Mutating a minibinder against a Paenibacillaceae GAF domain-containing protein

Target, the GAF domain-containing protein: MKPTSGCYQVMIDQLREQMGYDFVSLAFAESAIKDFVLTWKYASGNLNNRYKRIVLQSGKGVAGIVFKTGSPMLVPRVDEVLQPQEMYNFPILLSERLTSLAALPLYLADRVEGVLLAGYRGEQRMSQEDLLQLYEWLQGQFGDFEIKELIP

Starting binder: MLKFYVALRARGGVIFIPVPFDLAGADLRDPEDYERARREYVEAARRENPEVSEEDIRRSVERFLRALR

Computed backbone of the complex, before any changes:
């Protein structure tokens, strides 16, 4: 059974509360003339509504790169891996003041159609074990969307 | 350096192979830069995933790099 848009919001609220994230958001890809654009459609724990104004092309920003590659992104500590000038390439990090994050591709019928981002604002460090736990929590949670194994 | 991960199905679950990404890095359309990145990413992934075959690592890194080009 396919979830409604309200189900996506309930699911990311549950994820944020159960796993203890400061912020969770879901981006979806939409077709454009020559490529896809991604926008953040749902958020939990957001500081304001500015995330709705972020529009990313394929390969740009957190959602765009995860969408294009089909590969999860992990930033254990933003200040340890990104210089301040590089932050402008990742507007969701600036908008929501994230200090740590993981982002995972969401598949529909073998295509990446969305991206889930989970992040912290405090002292927590996102690890590979956290990425695996997030991956396993998400299996089966998003109706038509699933986290796929990218193994040939 | 950003860490991107390629998921592989392995016995007992999923493992994530890190593919380091340097924003100040190579032009992946230049064959010399591409090959340098490929070698560097394979070596990094092998170091962190000694239980994964070299061939699976190379294939995963190639898929990631080709997607970025």
């Amino acid at each position: 059974m396919k979830p409604t848009s309200g189900c996506y919001q309930v699911m990311i609220d549950q994820l944020r509360e159960q796993m203890g994230y400061d912020f969770v958001s879901l981006a979806f890809a939409e077709s454009a003339i020559k490529d896809f654009v991604l926008t953040w459609k749902y958020a939990s724990g957001n500081l304001n509504n500015r995330y709705k104004r972020i529009v990313l092309q394929s390969g740009k920003g957190v959602a765009g790169i995860v969408f294009k590659t089909g590969s999860p992104m992990l930033v254990p500590r933003v200040d340890e891996v990104l210089q301040p000038q590089e932050m402008y390439n990742f507007p969701i990090l600036l908008s929501e003041r994230l200090t740590s994050l993981a982002a995972l591709p969401l598949y529909l019928a073998d295509r990446v159609e969305g991206v889930l981002l989970a992040g912290y604002r405090g002292e927590q460090r996102m690890s590979q074990e956290d990425l695996l736990q997030l991956y396993e929590w998400l299996q089966g949670q998003f109706g038509d969307f699933e986290i796929k194994e990218l193994i040939p | 350096m950003l860490k991107f991960y390629v998921a592989l199905r392995a016995r007992g679950g999923v493992i994530f192979i890190p593919v380091p990404f340097d924003l100040a890095g190579a032009d992946l359309r230049d064959p010399e830069d591409y090959e340098r990145a490929r070698r560097e990413y394979v070596e990094a992934a092998r170091r962190e995933n000694p239980e994964v075959s070299e061939e699976d690592i190379r294939r995963s890194v190639e898929r990631f790099l080709r997607a970025l080009r």

All structures and binding effects here came from computational prediction, and none were measured.

The first mutant changed the starting binder, the initial reference, from R to Y at position 9 and R to N at position 69. R9 had formed a salt bridge with target E149 and rested on I151, while R69 only grazed target K68. Checked in silico, this looked like a downgrade. No reliable pose emerged. Losing the charge pair may have mattered, but the two mutations could not be separated.

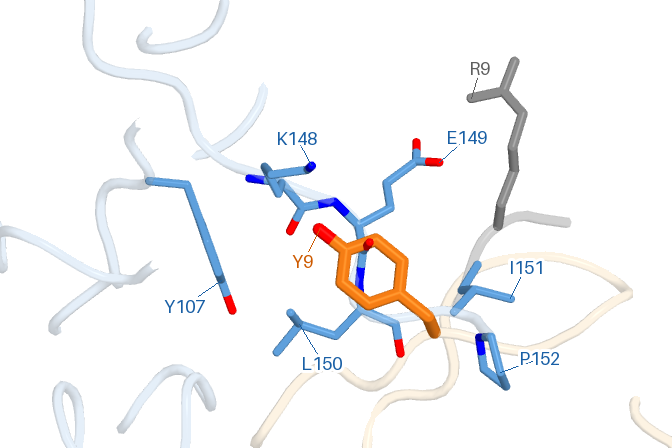
R to Y at position 9, overlaid on the reference pose near target E149 and I151, with the old side chain gray, the new one orange and target residues blue. Each close-up shows one of several predicted models, with close polar atoms joined by dashes; the text goes by what most predictions agree on, which may be fewer bonds.

Next came L to A at position 8, R to Q at 9 and R to F at 69. L8 had brushed target I151, and both arginines began as before. The predicted effect on binding was neutral, so the reference stayed. In a shifted pose, Q9 hydrogen-bonded to the backbone of target E149 and L150, suggesting that a neutral polar side chain could stand in for the salt bridge.

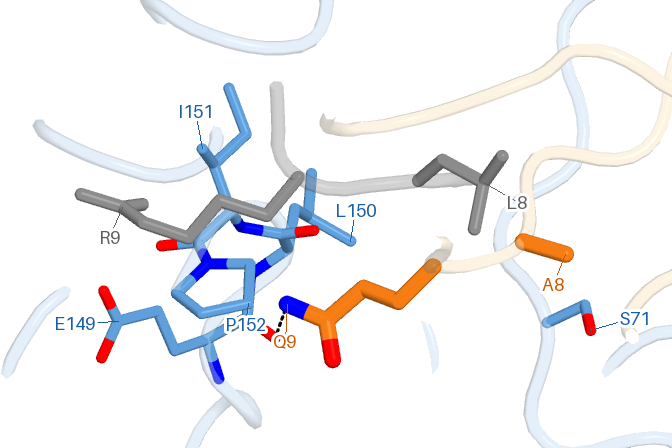
R to Q at position 9 and L to A at 8 near target S71, E149 and L150, with the old binder overlaid on the new pose.

Y to E at position 5 replaced a first-strand residue that had packed against target L74, Q128 and L131, hydrogen-bonding to Q128 and, backbone to backbone, to P72. The modelled complex seemed more tightly bound, and this became the reference. E5 kept a bond to Q128, but its backbone now paired with target L74, while binder A7 took over P72. The strand had slid along the target, possibly into a better register once the bulky ring was gone.

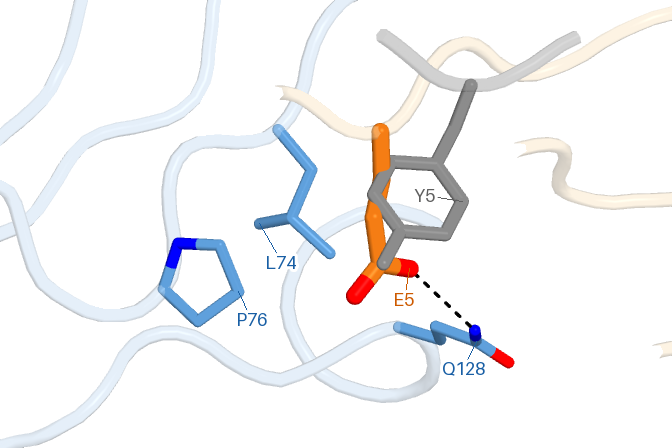
Y to E at position 5 beside target L74, P76 and Q128, with the old binder overlaid on the new pose.

Three mutations followed: K to L at position 3, R to V at 9 and F to R at 21. K3 had skimmed target V81, R9 had engaged target L150 and I151, and F21 had lain against target L82, E86, N89 and F90. The predicted outcome was a steep decline, with no dependable pose. Valine lacks a hydrogen-bonding side chain, and arginine brought charge to a partly greasy patch, so either could have contributed.

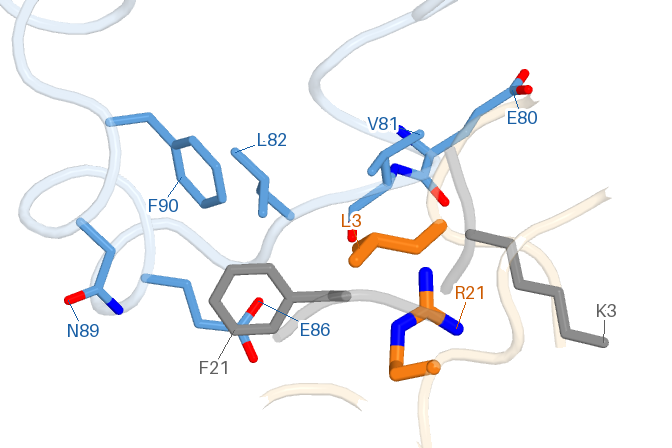
F to R at position 21 and K to L at 3, overlaid on the reference pose near target V81, L82, E86 and F90.

F to W at position 16 enlarged a second-strand ring that sat on target Q128, L131 and L132. Predicted binding seemed weaker than for the reference. W16 reached target L74 and hydrogen-bonded to Q128 but left L132, and binder R9 and F21 lost some packing. The larger ring probably disturbed the fit around it.

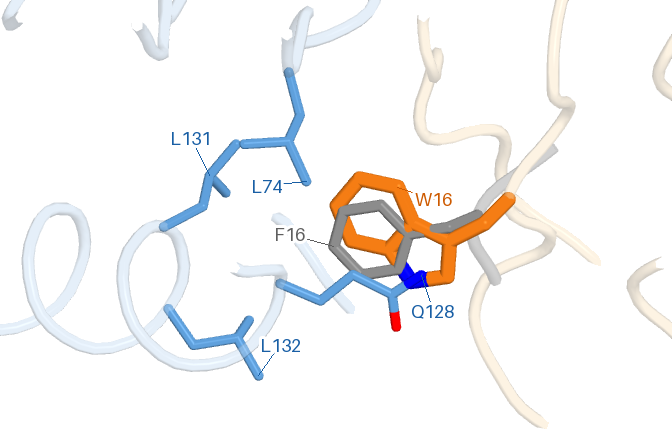
F to W at position 16 among target L74, Q128, L131 and L132.

Another mutant combined F to I at position 4, F to M at 21 and L to Q at 23. F4 had touched target M73, V75, V81 and F90, F21 had covered the target's L82 to F90 patch, and L23 had no lasting contact. In silico it looked like an upgrade, and all three were carried forward. I4 packed against target V75, V81 and L82, M21 kept L82 and F90, and binder L2 gained target P76 and R77. Slimmer hydrophobic side chains may have seated better, though no single mutation could be credited.

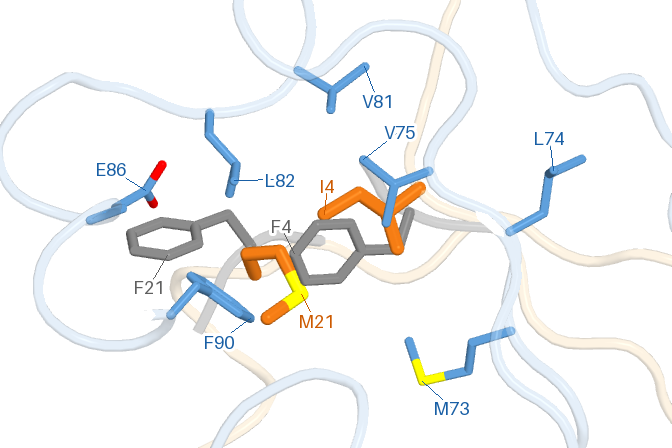
F to I at position 4 and F to M at 21 near target V75, V81, L82 and F90.

E to S at position 5 was paired with F to H at 64. E5 had bonded to target L74 and Q128, and F64, on the second helix, had leaned on target I65, T69 and S71. The computed call was strongly unfavorable, and the pose was uncertain. Serine may have been too short to reach Q128, or histidine too polar for I65.

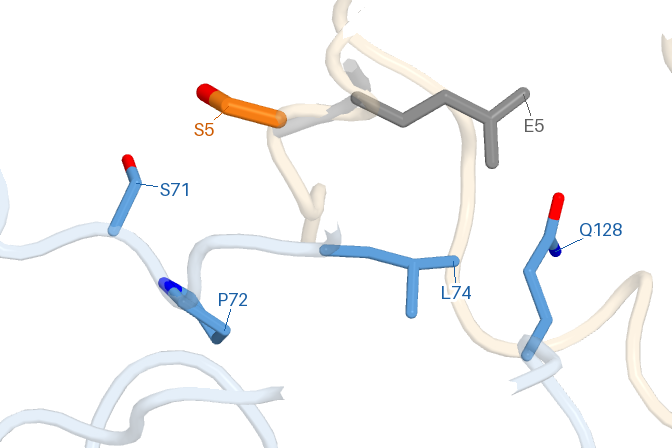
E to S at position 5 near target L74 and Q128.

Then came K to V at position 3 and F to Y at 16. K3 had lightly touched target L74, P76 and V81, and F16 had rested on the target helix carrying L131 and L132. The modelled complex seemed far more loosely bound, with no convincing pose. A hydroxyl might sit poorly against those leucines, but the valine could also have been responsible.

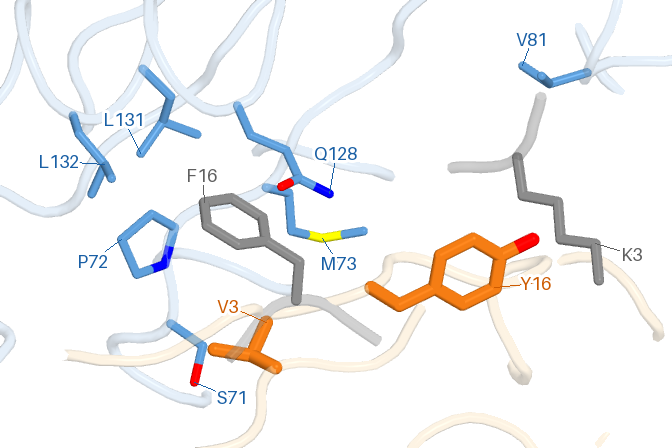
F to Y at position 16 and K to V at 3, overlaid on the reference pose near target V81, Q128, L131 and L132.

The binder next received M to W at position 21 and L to F at 68. M21 had contacted target L82 and F90, while L68 had packed against target I65 and T69 with a backbone hydrogen bond to K68. The prediction was a large decline, without a trustworthy pose. Both mutations added bulk, so crowding was plausible.

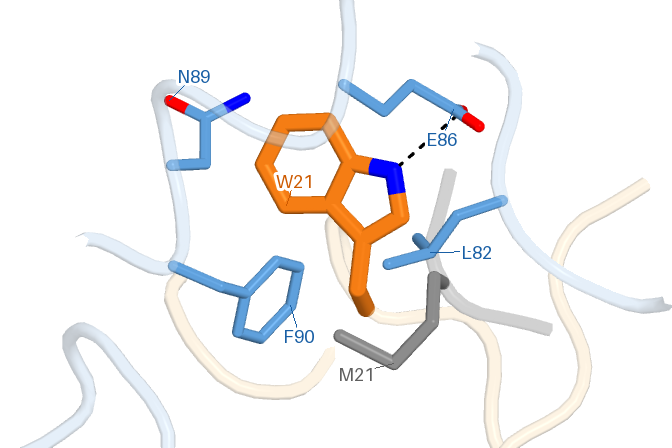
M to W at position 21 near target L82, E86, N89 and F90.

L to F at position 68 was also tried with L to K at 2, where the leucine had lain across target P76, R77 and E80. Predicted binding came out below the reference. K2 retained only P76 and sat near target R125, a likely source of charge repulsion. F68 still packed against target I65 and T69, though its own effect remained unresolved.

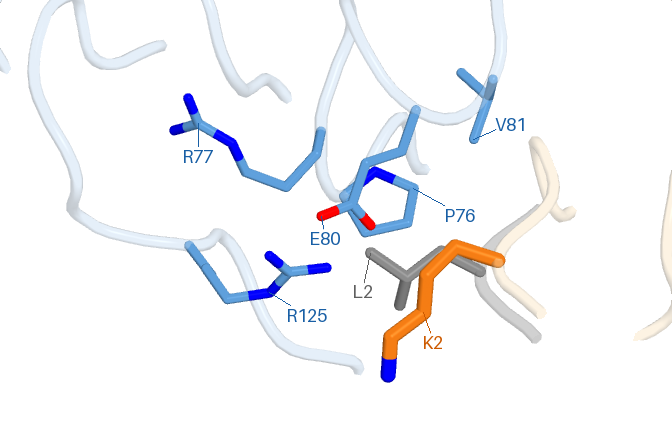
L to K at position 2 near target P76, R77, E80 and R125.

F to W at position 16 returned on the newer reference, where F16 still touched target Q128, L131 and L132. In silico it looked like a major downgrade. W16 again traded L132 for L74, while binder L2 lost target P76 and R77 and binder I4 lost target L82. Its added hydrogen bond to Q128 apparently could not pay for the disturbed packing.

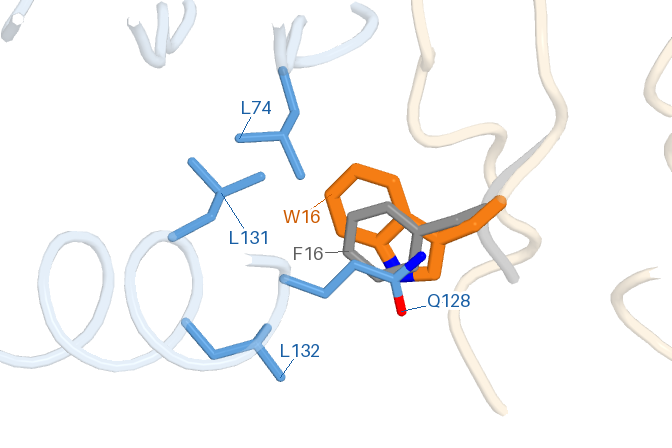
F to W at position 16 beside target L74, Q128, L131 and L132.

A to E at position 67 altered a small second-helix residue resting on target T69. The predicted effect was strongly unfavorable. E67 still touched T69, so the contacts did not explain the drop. Partly burying a charge was one possible cost.

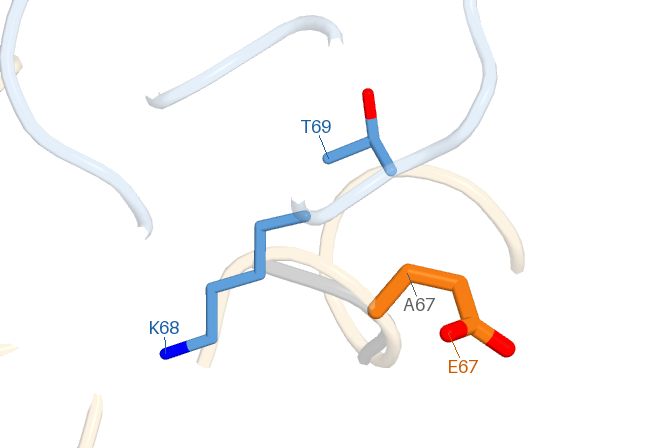
A to E at position 67 beside target K68 and T69.

L to I at position 2 reshaped the side chain lying on target P76, R77 and E80. The modelled complex seemed more loosely bound. I2 touched target E80 and V81 instead, and binder I4 lost target L82. Since the two residues are similarly hydrophobic, leucine's shape probably mattered.

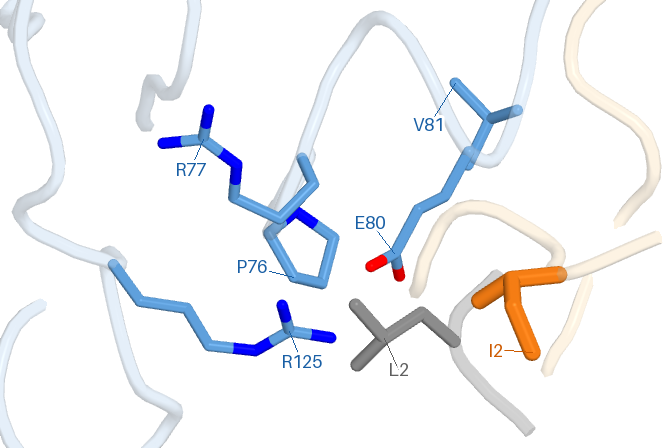
L to I at position 2 near target P76, R77, E80 and V81.

I to F at position 4 was combined with A to L at 7. I4 had sat on target V75, V81 and L82, and A7 had packed and backbone-paired with target P72. The computed outcome was a sharp decline. The pose moved, leaving F4 on target M73 alone, although L7 kept P72 and reached L131. Extra bulk at either position may have displaced the binder's N-terminal segment.

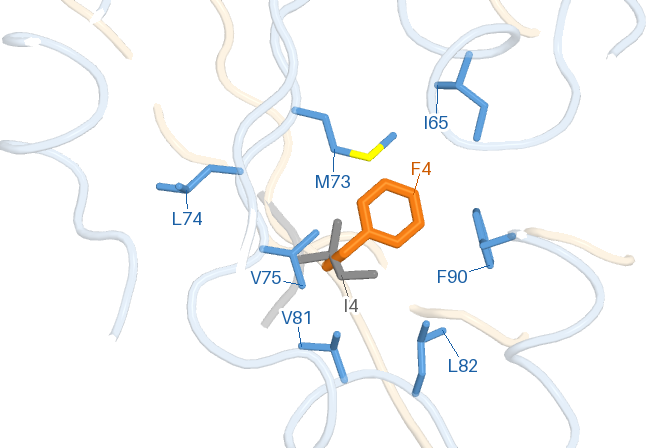
I to F at position 4 near target M73, V75, V81 and L82.

A further mutant carried I to Y at position 4, E to F at 5 and M to R at 21. I4 and M21 had shared target L82, and E5 had bonded to target L74 and Q128. Predicted binding seemed far weaker than for the reference. In a shifted pose, Y4 missed target V81 and L82, and F5 lacked the Q128 bond. R21 gained a salt bridge with target E86, which apparently did not offset the losses.

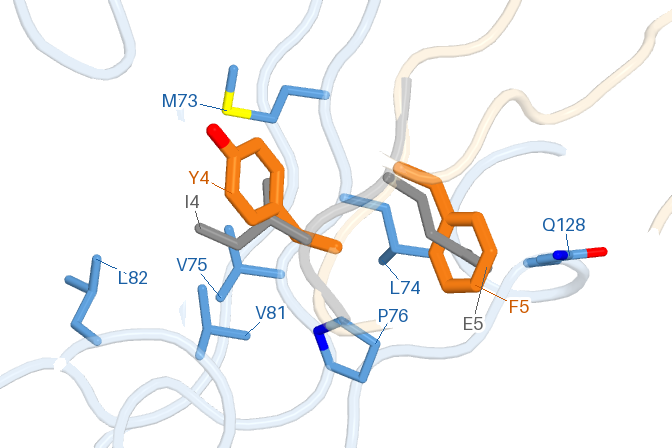
I to Y at position 4 and E to F at 5 near target L74, V75, V81, L82 and Q128.

A to N at position 7, R to E at 9 and G to V at 13 were tested together. A7 had paired with target P72, R9 had hydrogen-bonded to the backbone of target E149, and G13 had no persistent contact. In silico this looked like a severe downgrade, with no reliable pose. E9 could have repelled E149, and valine could have strained the loop between the binder's strands.

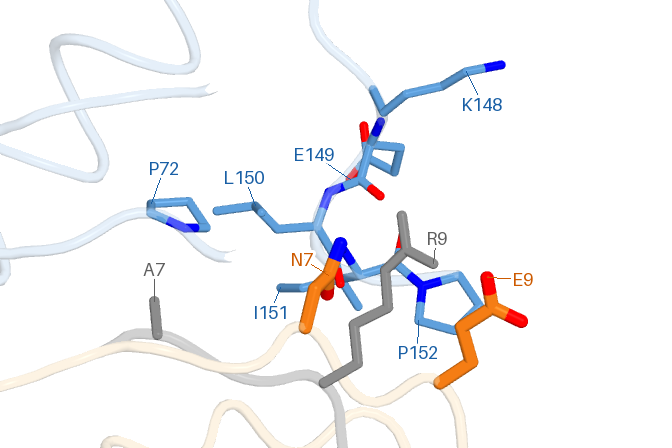
A to N at position 7 and R to E at 9, overlaid on the reference pose near target P72 and E149.

Next were L to Y at position 2, K to I at 3 and R to W at 69. L2 had covered target P76, R77 and E80, K3 had made only glancing contacts, and R69 had a backbone hydrogen bond to target K68. The computed call was heavily unfavorable. Y2 moved to target V81, L82, Q83 and E86, binder I4 lost V81 and L82, and W69 made no stable contact. The tyrosine may have taken over I4's site.

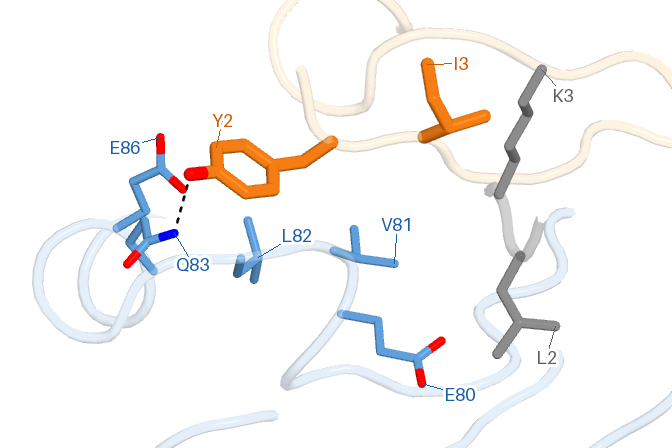
L to Y at position 2 and K to I at 3 near target V81, L82, Q83 and E86, with the old binder overlaid on the new pose.

K to H at position 3 came with P to A at 20. K3 had brushed target L74, P76 and V81, and P20 had no regular target contact. The modelled complex seemed more tightly bound, and both mutations were kept. Their contacts were essentially unchanged and did not explain the gain, though removing proline might have relaxed the loop.

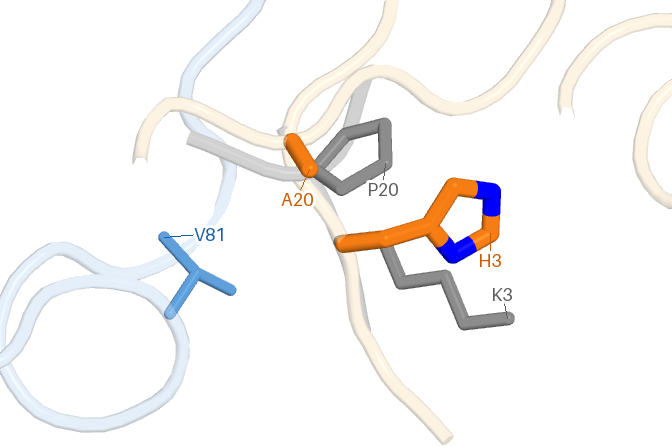
K to H at position 3 and P to A at 20, with target V81.

That mutant was the best overall, with a confidently modelled interface and far better predicted binding than the start. It carried H3, I4, E5, A20, M21 and Q23.

Final binder: MLHIEVALRARGGVIFIPVAMDQAGADLRDPEDYERARREYVEAARRENPEVSEEDIRRSVERFLRALR

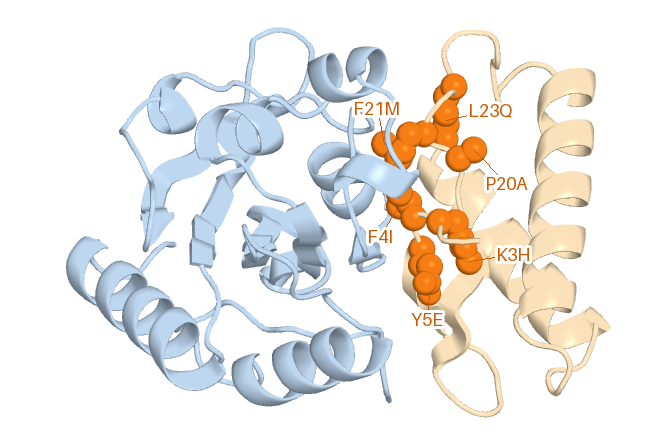
The final complex, with the target pale blue, the binder pale orange and the side chains that differ from the start as orange spheres.

Overall, the predictions favored a binder strand paired with the backbone of target P72 and L74, with small A7 at P72 and E5 also reaching Q128. Around it they favored closely fitted hydrophobic side chains: binder L2 by target R77 and E80, I4 on V75, V81 and L82, and F16 on L131 and L132. Binder M21 ended up on target G61, V62 and I65, while binder F64, A67 and L68 covered the target's I65 to S71 surface. Binder position 9 appeared to suit a long hydrogen-bond donor, R or perhaps Q, near target E149.

The clearest things to avoid, each predicted to weaken binding on its own, were W at binder position 16, E at 67 and I at 2. With less certainty, because they came in combinations, the predictions also disfavored K or Y at 2, aliphatic residues at 3, aromatics at 4 and 5, R or W at 21 and F at 68.